Side-chain edits in a nanobody designed against a DUF2917 domain-containing protein

Target, a DUF2917 domain-containing protein from Geobacteraceae (possibly one domain of it): MEIGLDNGAVLGIDGRGQGFVLRCLAGCLWVTRGDGRDYFIKAGKTMEFGRSDSVVVEAWGEARVLFVTPVGKEREGIVAPAWHLVSTP

Starting nanobody (VHH): QVQLVESGGGLVQAGGSLRLSCAASGISLSYLGMAWYRQDPGKQRALVARIFRSGLTLYDDSVKGRFTISRDNAKNTVHLQMNSLKPEDTAVYYCNAVDPEYEARYWGQGTQVTVSS

Folding the sequences together gives this model.
């Protein structure tokens, strides 16, 4: 499943109970996953996240992202992780 | 030369407040992603708060409702207002700035926060 993000959009990803793989198709992503580090995912790059990762992504520029099923889960009917745009009320 | 300098840490009684500041030189913070991290002895750094370029903010659950991150682009500073402090908030706090487009990361030297019971 492919998602378009406007510049500055923030995406929260709940991979609860399953891991997921994120591929950046366009733009650049600023990512944290709760391990005390931040990550940059540029166009053409991929990063895998585990079940316990708390993932937040900010789009730097207009970005396009694709969720990919982790290796070994394809036969289980696993779908893309739950995600939501983050907003502060 | 880019430099981030934290200030405002110190010793405070539980229930008290501190305001941390991060001043930048050699770079404008207005186009950067900013965050505060904390580090406990022997542990990895942990995210406390992020402020996105849009002004959106994100907090670790343990500090929601007590801490507020803000930025002042005119003064080239970022702040962390820490209210209702608990002994568990004791740590070294680090200011972090990033530019993912240039794969640049900047860190301050840290400021100690100690909360006594």
């Amino acid at each position: 499943m492919e998602i378009g993000l406007d510049n500055g959009a923030v995406l929260g990803i709940d991979g609860r109970g399953q891991g997921f793989v994120l591929r950046c198709l366009a733009g650049c992503l600023w990512v944290t996953r709760g391990d005390g580090r931040d990550y940059f995912i540029k166009a053409g790059k991929t990063m895998e996240f585990g079940r316990s990762d708390s993932v937040v992504v900010e789009a730097w520029g207009e970005a396009r992202v694709l969720f990919v099923t982790p290796v070994g889960k394809e036969r289980e009917g696993i779908v893309a992780p739950a995600w939501h745009l983050v907003s502060t009320p | 030369q880019v430099q981030l300098v934290e200030s405002g840490g110190g010793l405070v009684q539980a229930g008290g407040s501190l305001r941390l500041s991060c001043a930048a030189s050699g770079i404008s913070l207005s186009y950067l992603g900013m965050a505060w991290y904390r580090q406990d002895p022997g542990k990895q750094r942990a995210l406390v708060a992020r402020i996105f370029r849009s002004g959106l903010t994100l907090y670790d659950d343990s500090v929601k409702g007590r801490f507020t991150i803000s930025r002042d682009n005119a003064k080239n500073t970022v702040h962390l207002q820490m209210n209702s402090l608990k002994p568990e908030d004791t740590a070294v706090y680090y200011c972090n700035a990033v530019d993912p487009e240039y794969e640049a990361r900047y860190w301050g030297q840290g400021t100690q926060v100690t909360v006594s019971s």

The site combined target strand residues, including V10, W30, T32, F40, K42, V56 and E58, with loop residues such as N7, D38, W60 and V86 to P89. In the starting design, the binder's CDR2 lay against target V10, W30, T32 and E58, while CDR3 covered the aromatic W30, F40 and W60 and reached the charged D38 and K42.

All structures and binding outcomes described here were computed, not measured. Residues are numbered sequentially along each chain, without an antibody numbering scheme. A script chose the edits, all in the binder, and each candidate was compared with the parent sequence, the best design up to that point.

Candidate 1 carried D99F, P100E and R105H in CDR3 and was predicted to bind far worse. No reliable pose emerged. In the parent sequence, D99 only grazed the target, P100 rested on target W30, F40 and W60, and R105 formed a salt bridge with target D38. Placing a carboxylate among aromatic rings and losing that charge pair may both have been costly.

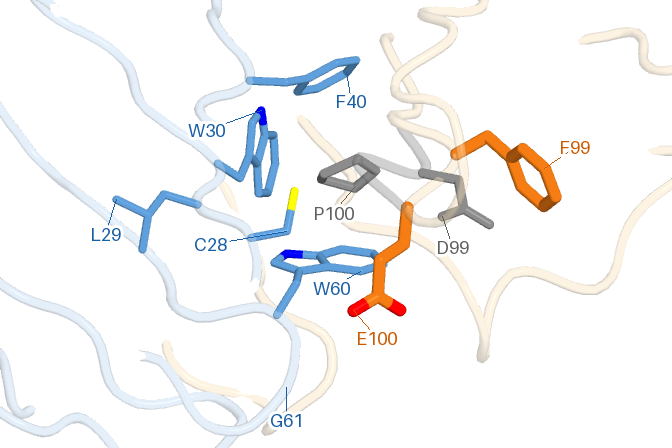
P100E and D99F laid onto the parent pose near target W30, F40 and W60, with old side chains gray, new ones orange and target residues blue. Throughout, dashed lines are the polar contacts of just the one model drawn; the discussion ignores those that don't recur across predictions.

Candidate 2, with R50H, L56V and T57Q in CDR2, left computed binding about unchanged. H50 still touched target W30 but lost the arginine's packing and hydrogen bond with T32. V56 kept contact with target V10, V86 and T88 but not S87, and Q57 brushed P89. Binder S54 gained hydrogen bonds to target E58, perhaps offsetting the losses. The parent sequence was retained.

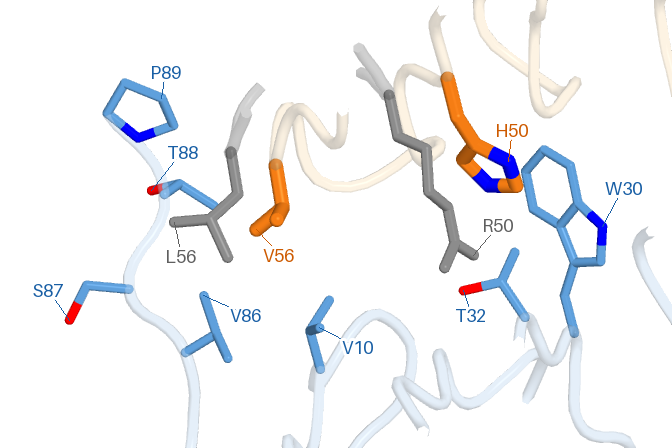
L56V and R50H, shown with target V10, W30, T32 and V86 to P89.

Candidate 3 combined F52H, E103L and R105D, and computed binding fell sharply, with no dependable pose. Binder F52 had packed against target V10, W30 and E58, and histidine is smaller and more polar. E103L removed a salt bridge to target K42, while R105D put an acid where arginine had paired with target D38. Any of these could have contributed.

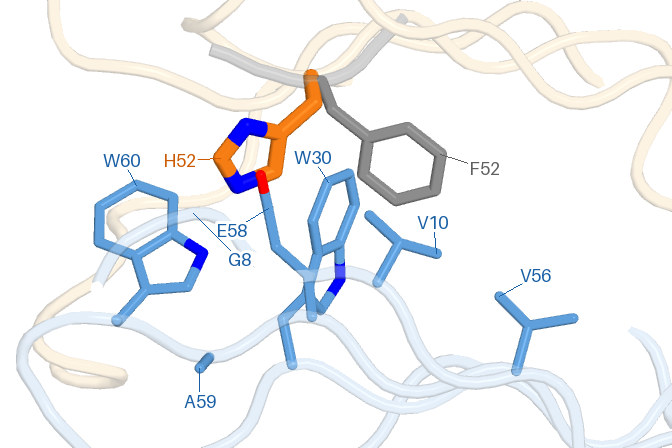
F52H laid onto the parent pose near target V10, W30, V56 and E58.

Candidate 4 (G33L, R53A and R105Y) was predicted to impair binding severely, and its placement was uncertain. G33 in CDR1 lay just beside target W30 and W60, where leucine may not have fitted. Alanine offered little to replace R53's packing against target W60 or its hydrogen bond to N7, and tyrosine lacked the charge to pair with target D38.

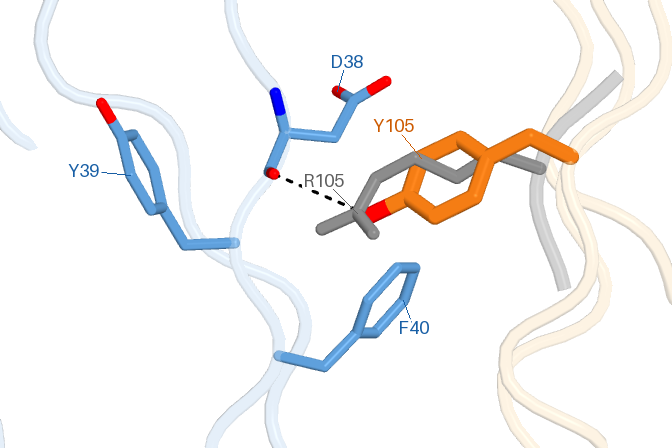
R105Y, shown with target D38, Y39 and F40.

Candidate 5 introduced M34I, L56H, V98L and P100R and was predicted to bind much worse. It had no trustworthy pose. Binder V98 and P100 had both sat against target W30 and F40, so larger side chains may have crowded those rings. L56H also made a largely nonpolar contact with target V10 and V86 more polar, whereas M34 had hardly reached the target.

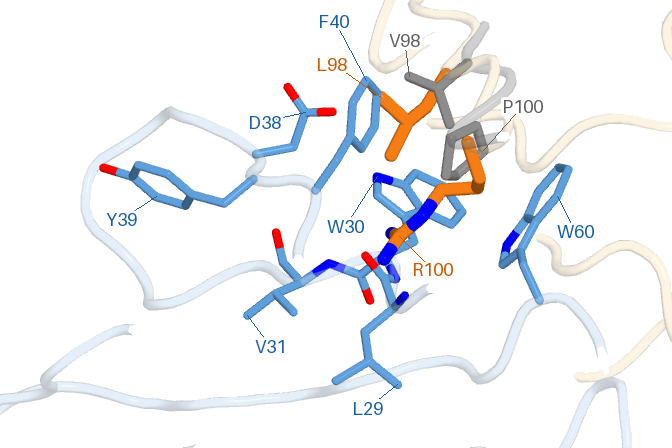
P100R and V98L laid onto the parent pose near target W30, F40 and W60.

With Y31F, L32I, F52Y and T57R, candidate 6 was predicted to bind worse. Binder Y31 and L32 had only skimmed target W60, T57 had no stable contact, and F52Y added a hydroxyl to a ring at the center of the interface. The model settled on no clear pose, and the former contacts did not explain the decline.

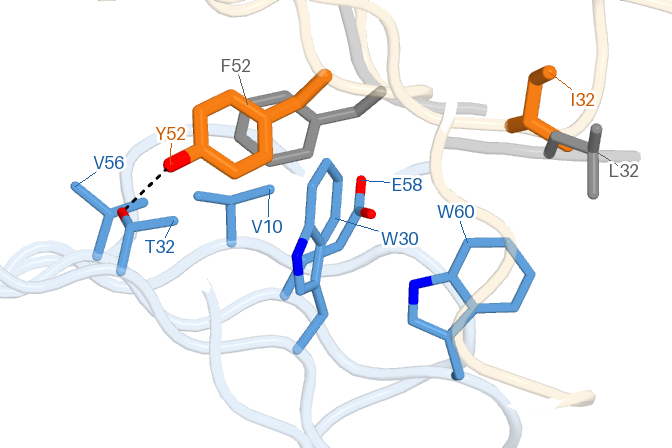
F52Y and L32I, shown with target V10, W30, T32, E58 and W60.

Candidate 7 carried F52D, R53G, V98K and R105Y, and computed binding went far down. No pose could be trusted. Charges replaced two hydrophobic binder residues, F52 and V98, that had packed against target W30, and burying unpaired charges is generally unfavorable. The arginine side chains that had reached target N7 and D38 were also gone.

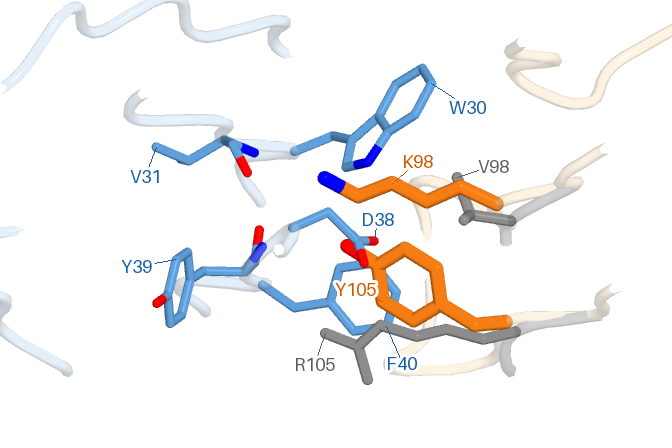
V98K and R105Y laid onto the parent pose near target W30, D38 and F40.

Candidate 8, with F52Y, R53M, P100A and E101Y, was predicted to improve binding greatly and became the parent sequence. Y52 kept the contacts with target W30 and E58, left V10, reached V56 and hydrogen-bonded to T32. M53 gave up the bond to target N7 but kept the backbone bond to E58 and packed against E58 and W60. A100 still fitted against the three target aromatics, and Y101 preserved the backbone bond to target K42.

Nearby, binder S54 gained hydrogen bonds to target E58 and contact with T88. Binder R50 lost its bond to target T32, and binder L56 and L58 lost contact with target V10 and V56, respectively. The tyrosine hydroxyl plausibly suited the polar T32, but F52Y had also appeared in candidate 6, so the gain could not be assigned to that edit alone.

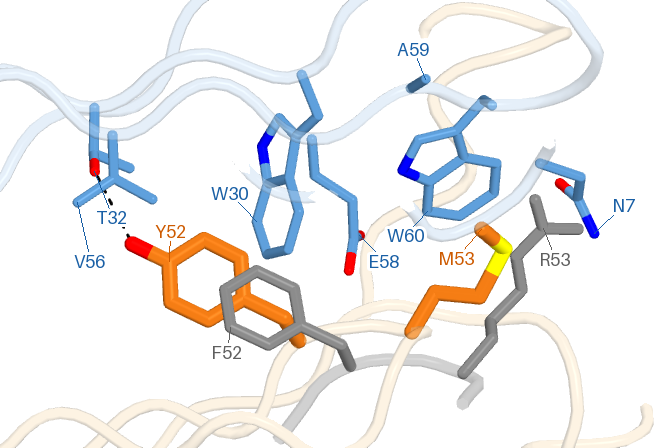
R53M and F52Y, shown with target N7, W30, T32, V56, E58 and W60.

Candidate 9 added L32T, A104K and R105Y and was predicted to bind far worse, without a credible pose. Binder L32 and A104 had been marginal contacts of target W60 and F40, respectively. R105 had still been paired with target D38, making loss of its charge a plausible cause, although the neighboring K104 might have disturbed CDR3.

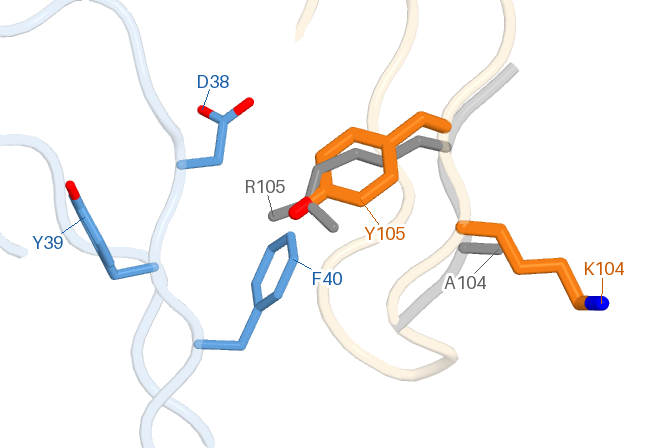
R105Y and A104K, shown with target D38, Y39 and F40.

For candidate 10 (Y31F, L32Q, Y52E and A104Q), computed binding dropped steeply and the pose was unresolved. Binder positions 31, 32 and 104 had touched the target only lightly. Y52E removed the ring lying against target W30 and V56 and brought an acid near target E58, which offered the simplest explanation.

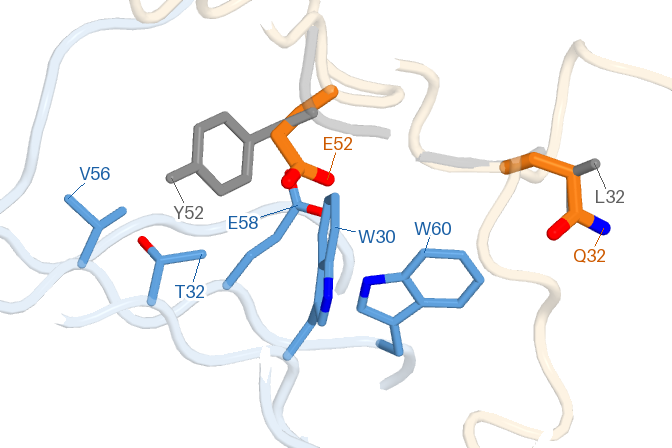
Y52E and L32Q laid onto the parent pose near target W30, T32, E58 and W60.

Candidate 11, carrying G33L, M34D and R105N, was predicted to impair binding heavily. No firm placement was obtained. Leucine again added bulk beside target W30 and W60, and neutral asparagine could not form a salt bridge with target D38. Binder position 34 usually points into the nanobody core, so aspartate may also have strained the fold.

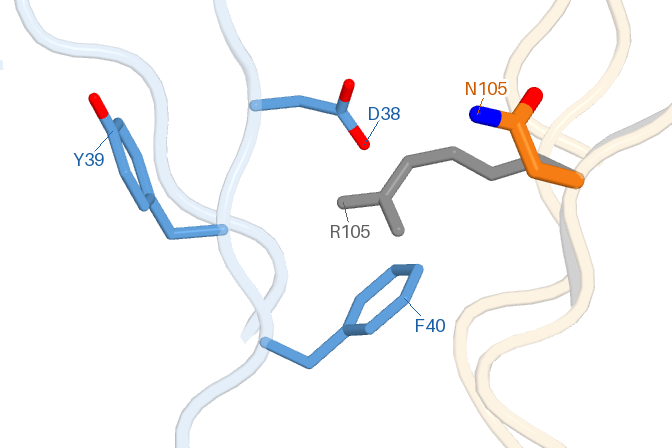
R105N laid onto the parent pose near target D38, Y39 and F40.

Candidate 12 combined S28T and Y31D in CDR1 with Y102K in CDR3 and was predicted to bind better. Binder positions 28 and 102 made no lasting target contact before or after, and D31 grazed target W60 as the tyrosine had. The contacts did not account for the gain. All three edits entered the parent sequence.

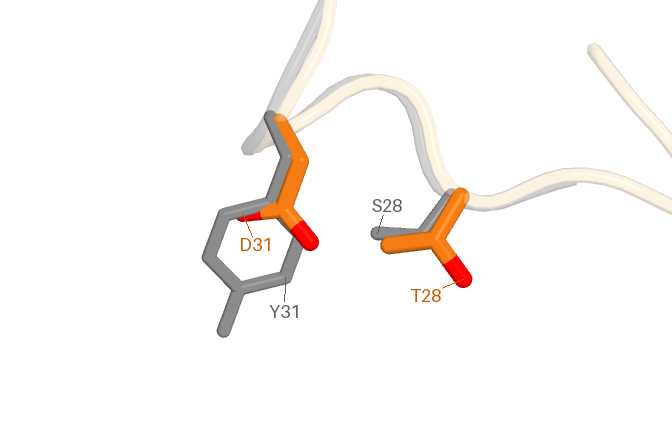
Y31D and S28T, with no target residue close enough to be drawn.

Candidate 13 carried Y52K, L56W, V98Y and D99E, and computed binding went down by a wide margin, leaving no reliable pose. Lysine replaced the binder ring that had packed against target W30 and bonded to T32. Much larger aromatics replaced L56, next to target V86, and V98, next to target W30 and F40, and may have overfilled those spaces. D99 had been a peripheral contact.

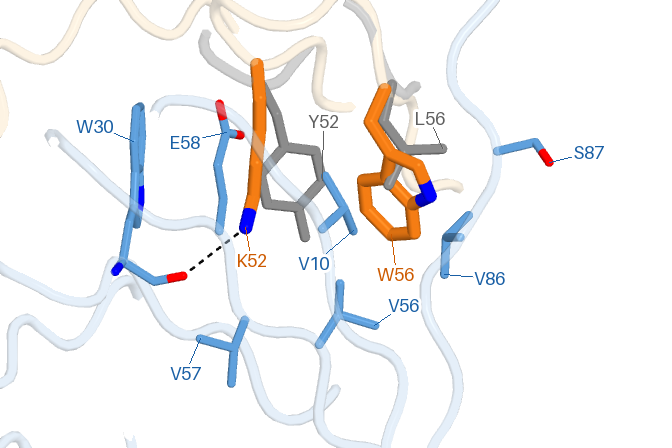
Y52K and L56W, shown with target V10, W30, V56, E58 and V86.

Candidate 14, with L32I, V98A and Y101E, was predicted to bind far worse and could not be placed with confidence. Binder Y101 had packed against target C28 and W60 and hydrogen-bonded to the backbone of G61. Glutamate had been tolerated there in the starting design, so its return seemed an incomplete explanation. V98A probably reduced packing against target W30 and F40, and L32I, at the edge of W60, may have contributed too.

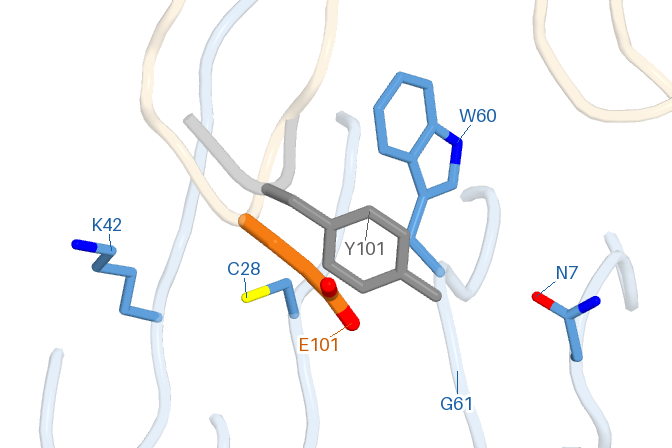
Y101E, shown with target C28, K42, W60 and G61.

In candidate 15, S54A, G55V and E103L were predicted to impair binding greatly. The pose was again uncertain. Alanine lacked the hydroxyl with which binder S54 had bonded to target E58, and leucine could not keep E103's salt bridge to target K42. G55 had scarcely touched target P89, but valine may have restricted the CDR2 turn.

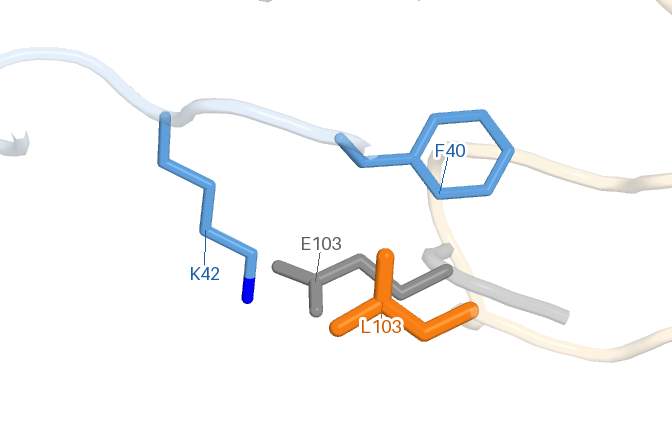
E103L, shown with target F40 and K42.

Candidate 16 (D31G, G33V and D99V) was predicted to bind much worse, with no convincing pose. All three binder positions had merely skirted target W60, so lost contacts explained little. As with leucine earlier, a side chain at position 33 may have crowded target W30 and W60, or the edits may have reshaped the loops.

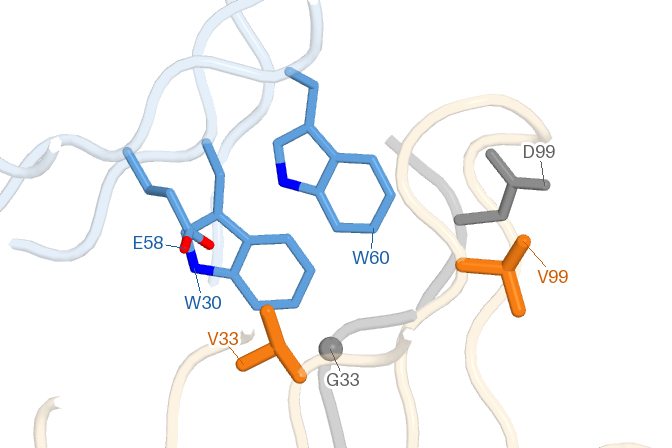
G33V and D99V, shown with target W30, E58 and W60.

Candidate 17 carried L29V, L58T and R105K, and computed binding went up. Binder positions 29 and 58 had no persistent target contact before or after. K105 still lay against target D38 but lost the arginine's salt bridge, its hydrogen bond to the D38 backbone and its contact with F40. Binder R50 now formed a salt bridge with D38, and binder Y101 gained a hydrogen bond to the target W60 backbone. The R105 bridge was therefore replaceable, perhaps because positive charge remained near D38, though no edit was isolated. All three were kept.

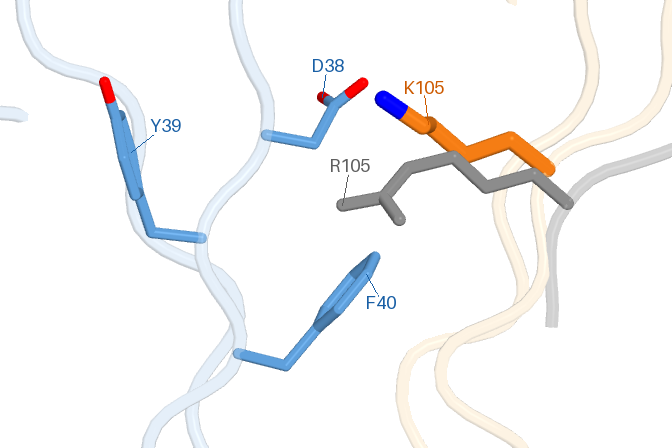
R105K, shown with target D38, Y39 and F40.

Candidate 17 was the best design overall, predicted to bind far better than the start and with a confidently modelled interface. It carried S28T, L29V, Y31D, F52Y, R53M, L58T, P100A, E101Y, Y102K and R105K.

Final nanobody: QVQLVESGGGLVQAGGSLRLSCAASGITVSDLGMAWYRQDPGKQRALVARIYMSGLTTYDDSVKGRFTISRDNAKNTVHLQMNSLKPEDTAVYYCNAVDAYKEAKYWGQGTQVTVSS

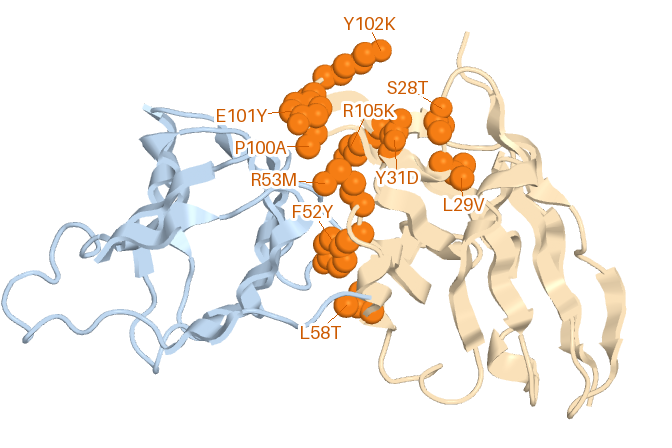
The whole final complex, with the target pale blue, the binder pale orange and side chains that differ from the start as orange spheres.

Because edits always came in groups, the preferences at single positions remained inferences. The predictions favored close, mostly nonpolar packing over target W30, F40 and W60, with compact binder residues V98 and A100 flanked by M53 and Y101. They favored an aromatic ring at binder position 52, where tyrosine lay against target W30 and bonded to T32. Polar contacts surrounded this center: binder S54 and the backbone of 53 met target E58, binder E103 paired with target K42, and the basic R50 and K105 lay against target D38. At the margins, binder L32 touched target W60, binder L56 touched V86, and framework Y37 and L47 met target G36.

The predictions disfavored candidates with a charged residue or histidine at binder position 52, a large or charged residue at 100, any tested replacement of V98, or added bulk at G33. The same held for alanine or glycine at 53, histidine or tryptophan at 56, leucine in place of E103, and anything tested at 105 other than arginine or lysine. Every candidate altering L32 or D99 was also predicted to bind worse, so light contact with this target did not mark a position as free to change.